Side-chain replacements in a minibinder against an EthD domain-containing protein

The target was an EthD domain-containing protein from the fungal order Xylariales, and the sequence used may represent one domain of it. The site comprised a stretch of strand with neighbouring helices and loops, and it presented both nonpolar and charged side chains.

Target sequence: MSSKQVIVNILYPKEAASNFDMEYYIKTHMPLVQKIWGPLGLKSWTVGTVNPESGFHVQAFLVWDSLDAFEKAPADEIFGDIKNFTNATPVRWVGQLYGHSAISS

Starting minibinder, 89 residues: NEELSDQVSILESDFRFAVRMFDMADAAGKIHNDEALKRQIREFLRALRRVGEALMRQPGLSPEDRRRLERFFRDHERVERRVERVFRQ

Predicted structure:
């Protein structure tokens, strides 16, 4: 199993946009994610909107220490919370992380 | 090679996620009469199959990773049949 960092891309379909609770997602769901997954290898999360013509309206990017750490992390509570902010089923793509920087202006 | 092995592992992970999300949506009764959700699930499964096909064509693919992809294709076909059965209920 590779020890390379990965980026986990989570995309929410545009058809559920009218019922997506962004306030809950940012103020409740993502802090829950950080609390559970932060000690287990989650290094950052970023959430933003995307033009619905893409097919999606919300995107999230999670950086993890490794695919193995991500796969082993308990997910039942986090996935069980999805119903509290959306009725959508997210799409997810994992990729290898080749670069990451935070640049202050 | 190691990079291709990692890509196979990623495909397996994304496939497991797709199955889990389908099972959760089905158990919650979300699929009935939601044509957009059915389309989204089909498109995701189709994209995963295309990724597997691209990996199978890679010249550096080890015999072990080829066997992993063969299992993926069998599992993917089984899941597609189950998904379509649920969609037609």
């Amino acid at each position: 199993m590779s020890s390379k960092q990965v980026i986990v891309n989570i995309l929410y379909p545009k058809e559920a946009a009218s019922n997506f609770d962004m306030e809950y997602y940012i103020k409740t769901h993502m802090p829950l994610v950080q609390k559970i997954w932060g000690p287990l290898g989650l290094k950052s999360w970023t959430v933003g909107t995307v033009n619905p013509e893409s097919g999606f309206h919300v995107q999230a990017f999670l950086v993890w220490d490794s695919l193995d750490a991500f796969e082993k992390a308990p997910a039942d509570e986090i996935f069980g919370d999805i119903k509290n902010f959306t009725n959508a089923t997210p799409v997810r793509w994992v990729g290898q992380l080749y670069g990451h920087s935070a640049i202050s202006s | 090679n190691e990079e291709l092995s990692d890509q196979v592992s990623i495909l397996e992970s994304d496939f497991r996620f797709a199955v889990r999300m389908f099972d959760m949506a089905d158990a919650a009764g979300k699929i009935h009469n939601d044509e957009a959700l059915k389309r989204q699930i089909r498109e995701f499964l189709r994209a995963l199959r295309r990724v597997g096909e691209a990996l199978m064509r890679q010249p550096g693919l080890s015999p072990e990773d080829r066997r992993r992809l063969e299992r993926f294709f069998r599992d993917h076909e089984r899941v597609e049949r189950r998904v379509e059965r649920v969609f037609r209920q």

All structures and binding outcomes described here were computed rather than measured. The binder met the target through its first two helices and the loop between them. Each variant carried one replacement and was compared with the incumbent, the best design up to that point, from which it was made.

The first variant carried Asp14→Asn in binder helix 1. The aspartate had formed a salt bridge with target Arg92, lain against Trp93 and Val94, and hydrogen-bonded to the Val94 backbone. The calculation disfavored the replacement. No reliable binding geometry emerged, and since asparagine is similar in size, the missing charge was the likely cause.

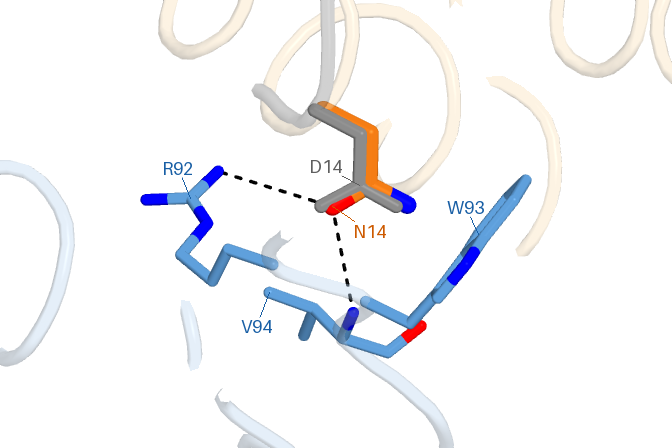
Binder Asp14→Asn is shown with the old side chain in gray, the new one in orange, and target Arg92, Trp93 and Val94 in blue. Throughout, dashed lines are the polar contacts of just the one model drawn; some don't hold up in repeat predictions, and the text doesn't count them.

Ile10→Val shortened a helix 1 side chain that rested on target Val94 and Gly95. This variant was disfavored. It could not be placed on the target with confidence, perhaps because valine reached less of that surface.

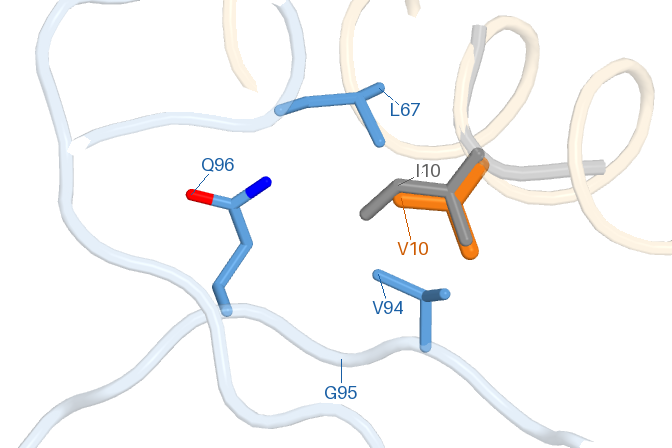
Binder Ile10→Val is shown with target Leu67, Val94, Gly95 and Gln96.

In the binder's loop, Lys30→Ala replaced a residue that lay against target Asn87 and hydrogen-bonded to its backbone. The calculation favored the incumbent. The variant's position was uncertain, but a methyl side chain cannot donate a hydrogen bond, so the loop may have lost an anchor.

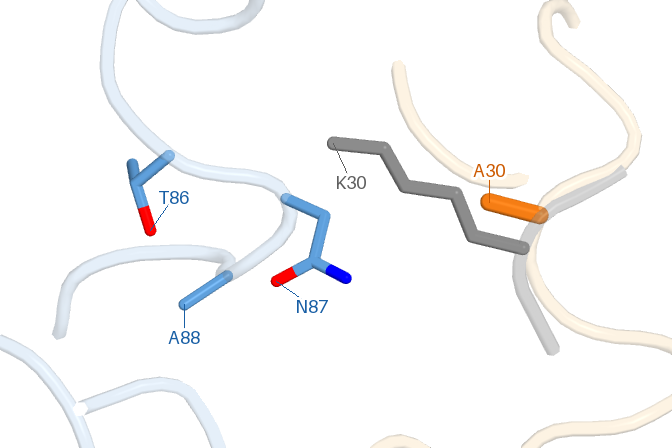
Binder Lys30→Ala appears beside target Thr86, Asn87 and Ala88.

Ser13→Tyr changed a helix 1 residue that sat against target Glu71 and hydrogen-bonded to Glu71 and Arg92. The replacement was strongly disfavored. No dependable complex was predicted, and the ring probably could not fit where serine had made its close polar contacts.

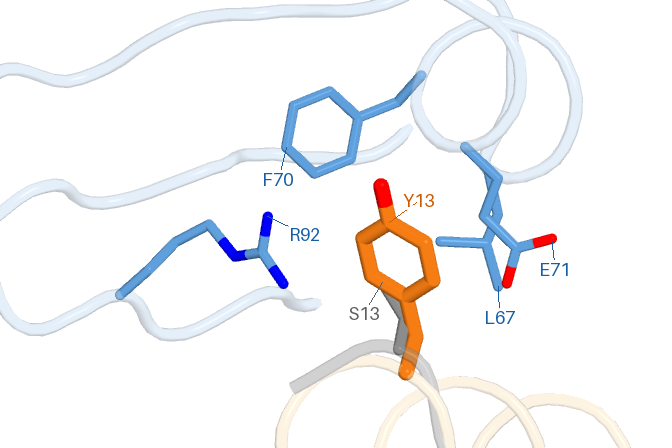
Binder Ser13→Tyr is shown with target Leu67, Phe70, Glu71 and Arg92.

Phe17→Val exchanged the helix 1 ring that contacted target Phe79, Pro90, Val91 and Arg92 for a small branched group. The calculation disfavored it by a wide margin. The binding mode was unresolved, and valine presumably left much of this patch uncovered.

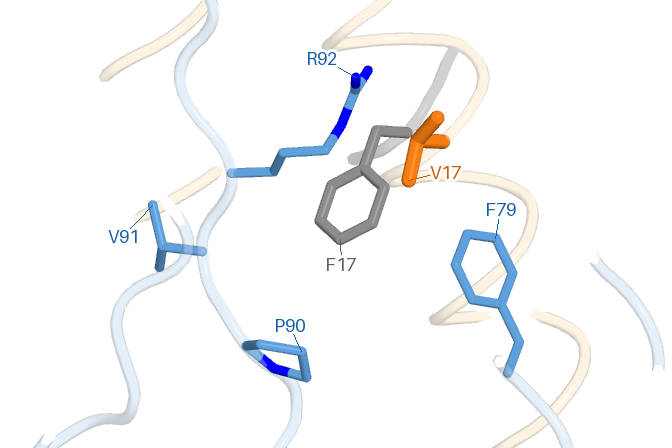
Binder Phe17→Val is shown with target Phe79, Pro90, Val91 and Arg92.

Gln7→Glu placed a negative charge at a helix 1 position that had no persistent contact with the target. The calculation favored this variant, and it became the incumbent. Glu7 formed a hydrogen bond to target Gln96, plausibly because a carboxylate is a stronger acceptor than an amide.

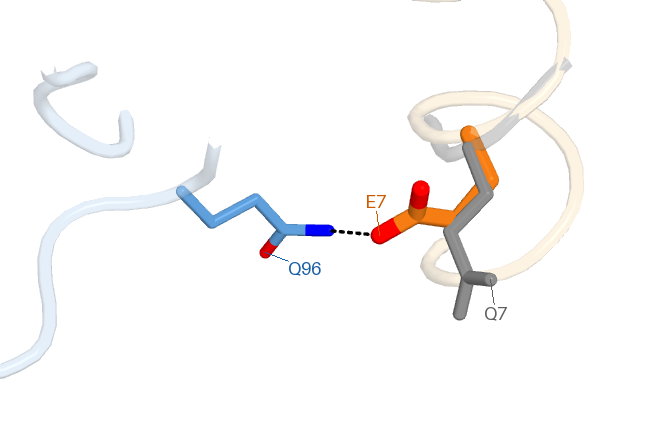
Binder Gln7→Glu appears beside target Gln96.

Asp14→Asn was then made with Glu7 present, again altering the residue that paired with target Arg92 and contacted Trp93 and Val94. Here it was strongly disfavored. The binder once more lacked a trustworthy placement, consistent with a need for negative charge opposite Arg92.

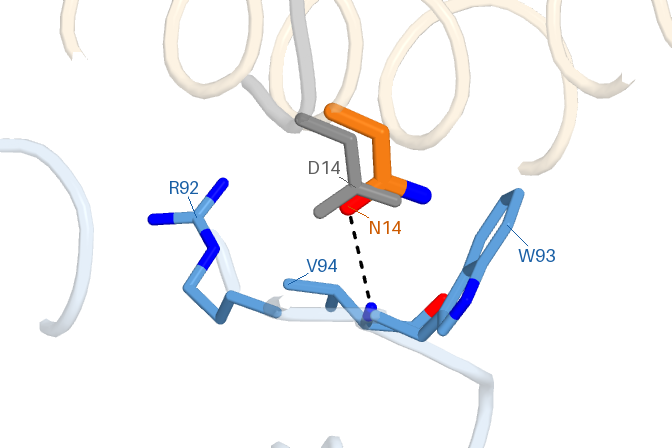
Binder Asp14→Asn is shown with target Arg92, Trp93 and Val94.

Ile10→Met introduced a longer, unbranched side chain where isoleucine had touched target Val94 and Gly95. The replacement was favored and was carried forward with Glu7. Methionine touched the same residues, and binder Phe44 picked up contact with target Arg92, while the hydrogen bonds from binder Glu7 to target Gln96 and from binder Gln40 to the target Thr89 backbone disappeared. These shifts did not clearly explain the gain, although a flexible nonpolar chain may have fitted the strand better.

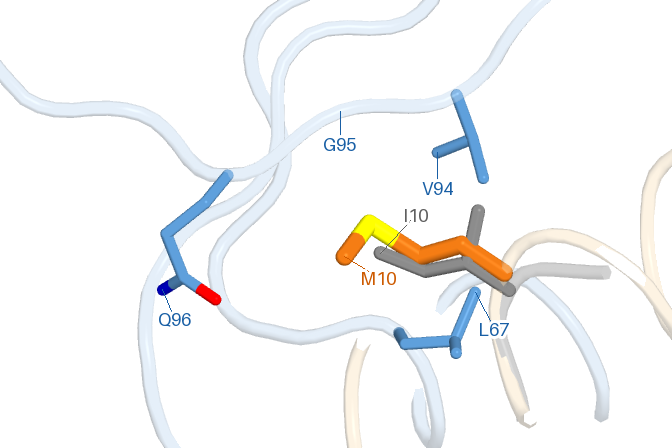
Binder Ile10→Met is shown with target Leu67, Val94, Gly95 and Gln96.

Phe17→Tyr added a hydroxyl to the binder ring lying on target Phe79, Pro90, Val91 and Arg92. The calculation disfavored the change. Tyrosine kept the same partners, so the contacts offered no explanation, though partly burying a polar group may have been costly.

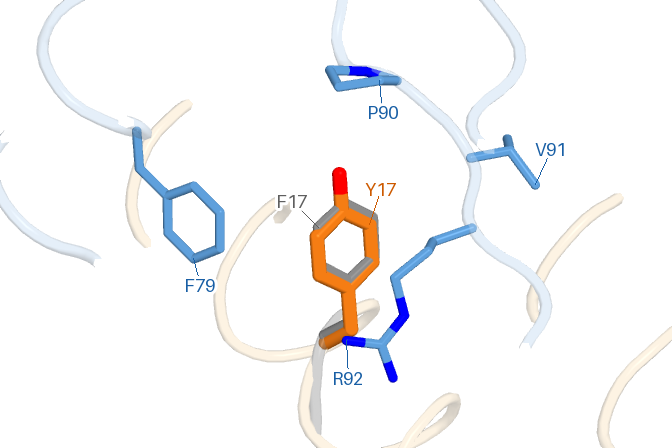
Binder Phe17→Tyr appears with target Phe79, Pro90, Val91 and Arg92.

Phe17→Trp presented a larger ring system to the same patch. This variant was also disfavored. Tryptophan reached the target's Ile10 and hydrogen-bonded to its Pro90 backbone, but left Val91. Binder Asp6 gained contact with target Ser2, whereas binder Asp14 and Phe44 lost their packing against target Val94 and Arg92, respectively. The added bulk appeared to disturb the surrounding fit.

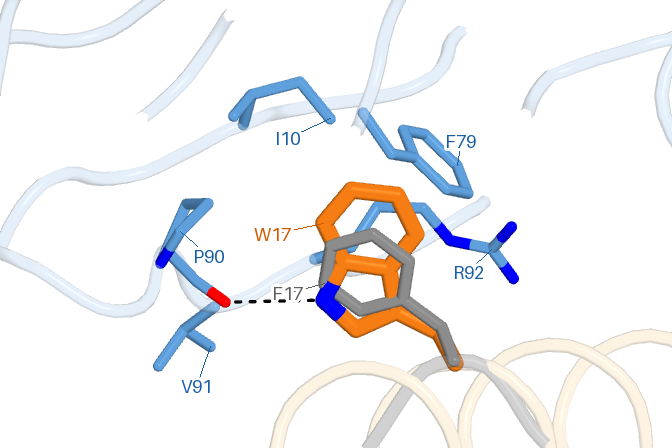
Binder Phe17→Trp is shown with target Ile10, Phe79, Pro90, Val91 and Arg92.

Further along helix 1, Met21→Leu replaced a side chain nestled against target Phe79, Thr89 and Pro90. The incumbent was heavily favored over this variant. Leucine retained those neighbours and binder Val51 reached target Trp93, but binder Phe17 lost target Val91, and binder Asp6 lost its hydrogen bond to target Ser2. Branching may have suited the patch poorly, though the contacts did not account for so large an effect.

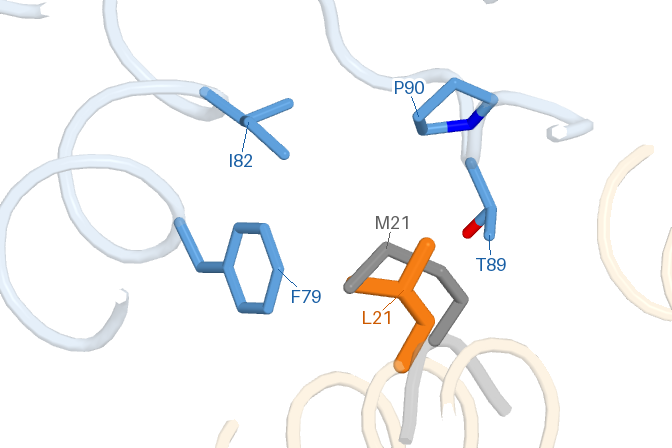
Binder Met21→Leu is shown with target Phe79, Ile82, Thr89 and Pro90.

Arg20→Phe put an aromatic ring in place of a helix 1 residue that formed a salt bridge with target Asp76 and leaned on Phe79. The calculation strongly disfavored it. No reliable arrangement was found, suggesting that a rigid nonpolar ring could not substitute for arginine's charge and reach.

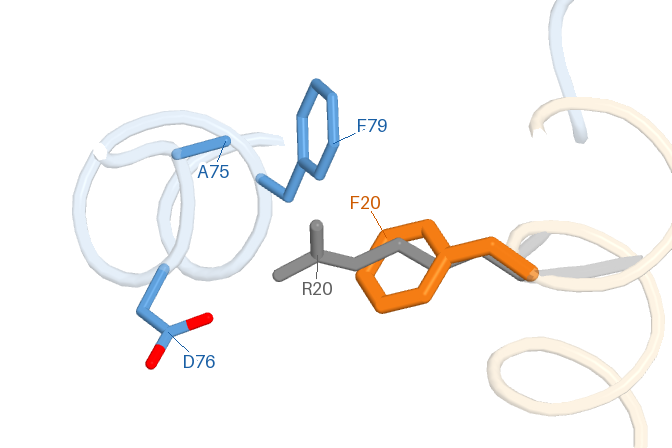
Binder Arg20→Phe appears beside target Ala75, Asp76 and Phe79.

One helical turn away, Arg16→Ile changed the salt-bridge partner of target Glu71. The variant was disfavored. Isoleucine made no lasting target contact, and binder Phe17 lost target Val91. New contacts from binder Leu37 to target Thr89 and binder Val51 to target Trp93 apparently did not make up for the lost charge pair.

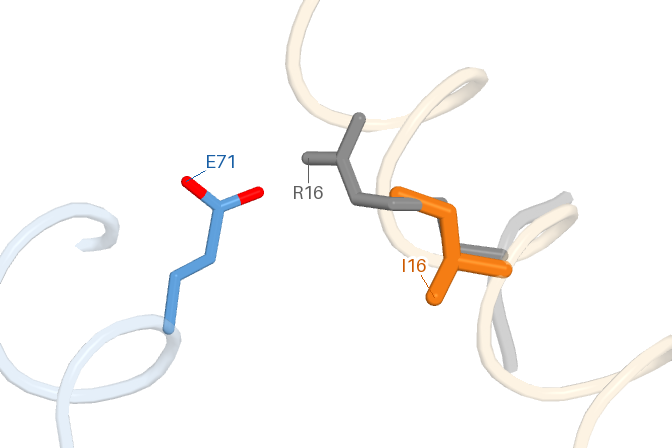
Binder Arg16→Ile is shown with target Glu71.

In helix 2, Leu48→Glu put a charge where leucine had rested on target Trp93. The calculation disfavored this replacement. Glutamate only grazed the ring, probably because a carboxylate suits an aromatic surface poorly. Binder Gln40 regained its hydrogen bond to target Thr89, but binder Asp14, Phe17 and Lys30 lost packing against target Val94, Val91 and Asn87, respectively.

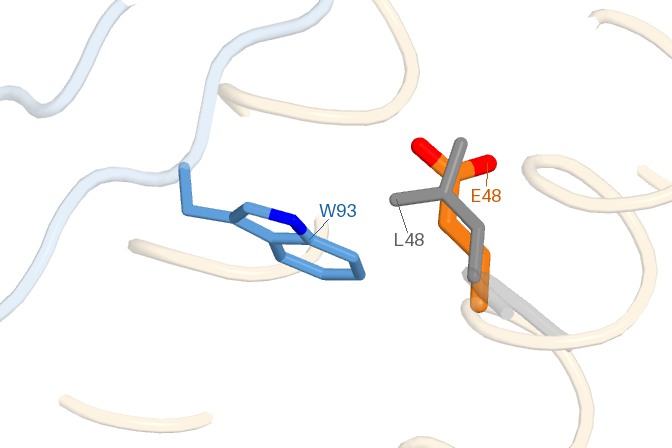
Binder Leu48→Glu appears beside target Trp93.

Phe17→Leu substituted an aliphatic group for the binder ring that covered target Phe79, Pro90, Val91 and Arg92. It was disfavored by a large margin. The complex could not be modelled with confidence, which suggested that hydrophobicity without the ring's size and flat shape was insufficient.

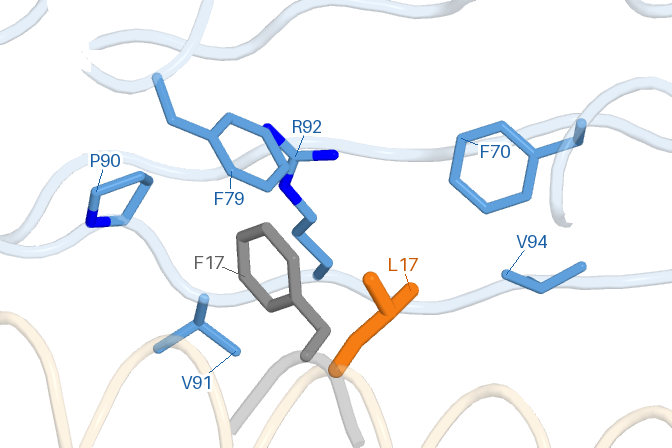
Binder Phe17→Leu is shown with target Phe70, Phe79, Pro90, Val91, Arg92 and Val94.

Met10→Gln placed a polar side chain of similar length where the binder's methionine met target Val94 and Gly95. The calculation strongly favored the incumbent. Glutamine touched the same residues, so the penalty may have come from shielding its amide from water without supplying a hydrogen-bond partner.

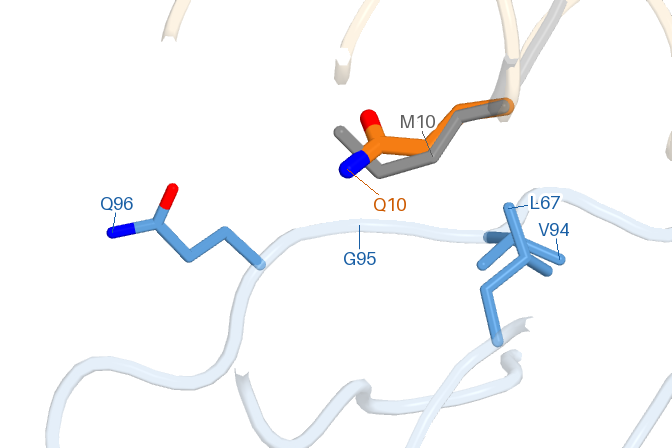
Binder Met10→Gln appears with target Leu67, Val94, Gly95 and Gln96.

Phe44→Gln exchanged a helix 2 ring that contacted target Val91, Arg92 and Trp93 for a smaller, polar side chain. This variant was favored and became the incumbent, retaining Glu7 and Met10. Gln44 lay against Trp93 alone, and binder Gln40 recovered its hydrogen bond to the target Thr89 backbone. Reduced bulk may have let helix 2 settle more comfortably against the target.

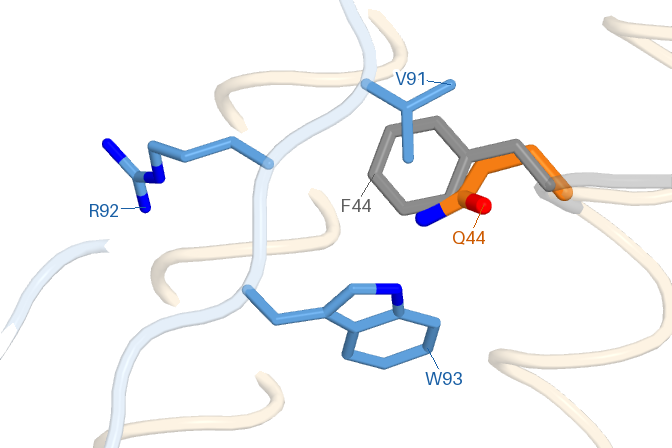
Binder Phe44→Gln is shown with target Val91, Arg92 and Trp93.

Arg39→Asp reversed the charge of a helix 2 residue that, in the incumbent, only brushed target Glu15. The calculation was essentially indifferent, and the incumbent was kept. Aspartate had no persistent target contact, and binder Lys30 lost its packing against target Asn87. Position 39 seemed to contribute little in this design.

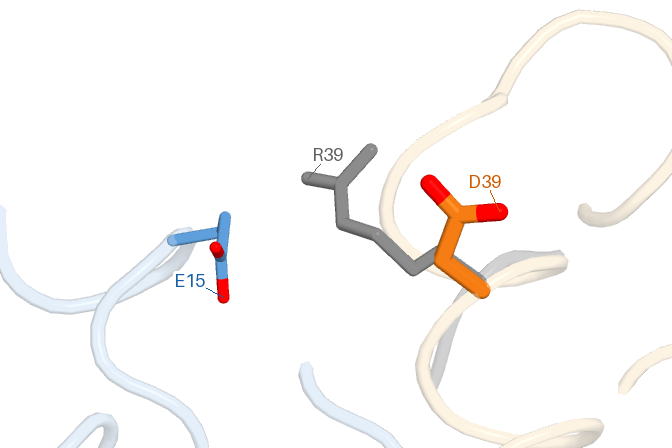
Binder Arg39→Asp appears beside target Glu15.

Arg16→Lys offered a different basic group at the helix 1 position paired with target Glu71. The variant was neither favored nor disfavored, so arginine stayed. Lysine preserved the salt bridge, which, together with the isoleucine result, suggested that positive charge mattered more than the group carrying it.

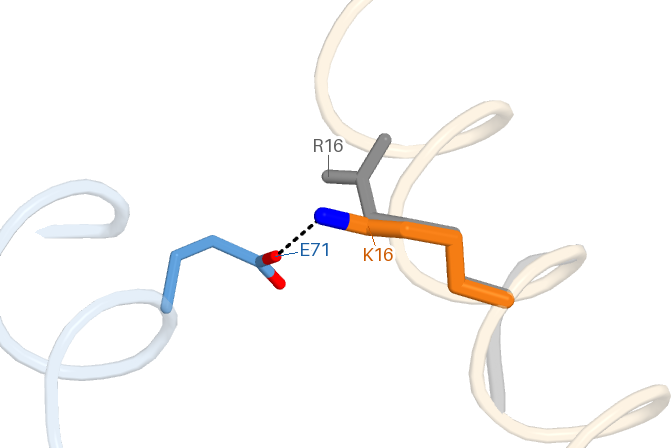
Binder Arg16→Lys is shown with target Glu71.

The best design overall combined Gln7→Glu, Ile10→Met and Phe44→Gln. The calculation favored it over the starting design by a wide margin, and its interface was predicted with confidence.

Final sequence: NEELSDEVSMLESDFRFAVRMFDMADAAGKIHNDEALKRQIREQLRALRRVGEALMRQPGLSPEDRRRLERFFRDHERVERRVERVFRQ

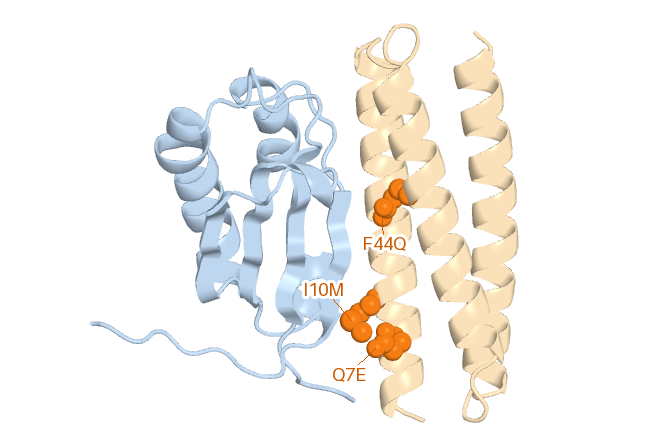
The whole final complex is shown with the target in pale blue, the binder in pale orange, and the side chains that differ from the start as orange spheres.

Taken together, the predictions favored a binder whose first helix matched both the charges and the nonpolar patches of the site. The preferred charges were an aspartate at binder position 14 facing target Arg92, arginine or lysine at 16 facing Glu71, and arginine at 20 facing Asp76. The preferred nonpolar residues were methionine at 10 over target Val94 and Gly95, and phenylalanine at 17 with methionine at 21 over target Phe79 and Pro90. A small hydrogen-bonding serine suited position 13, and glutamate was favored at 7, although its hydrogen bond did not persist.

Beyond that helix, the predictions favored lysine at binder position 30 against target Asn87, and glutamine at 44 with leucine at 48 against target Trp93, while position 39 tolerated charge reversal. They argued against removing the charges at 14, 16, 20 or 30, placing a bulky ring at 13, shortening position 10 or making it polar, and introducing leucine at 21 or glutamate at 48. At position 17, smaller, larger and more polar side chains were all disfavored relative to phenylalanine.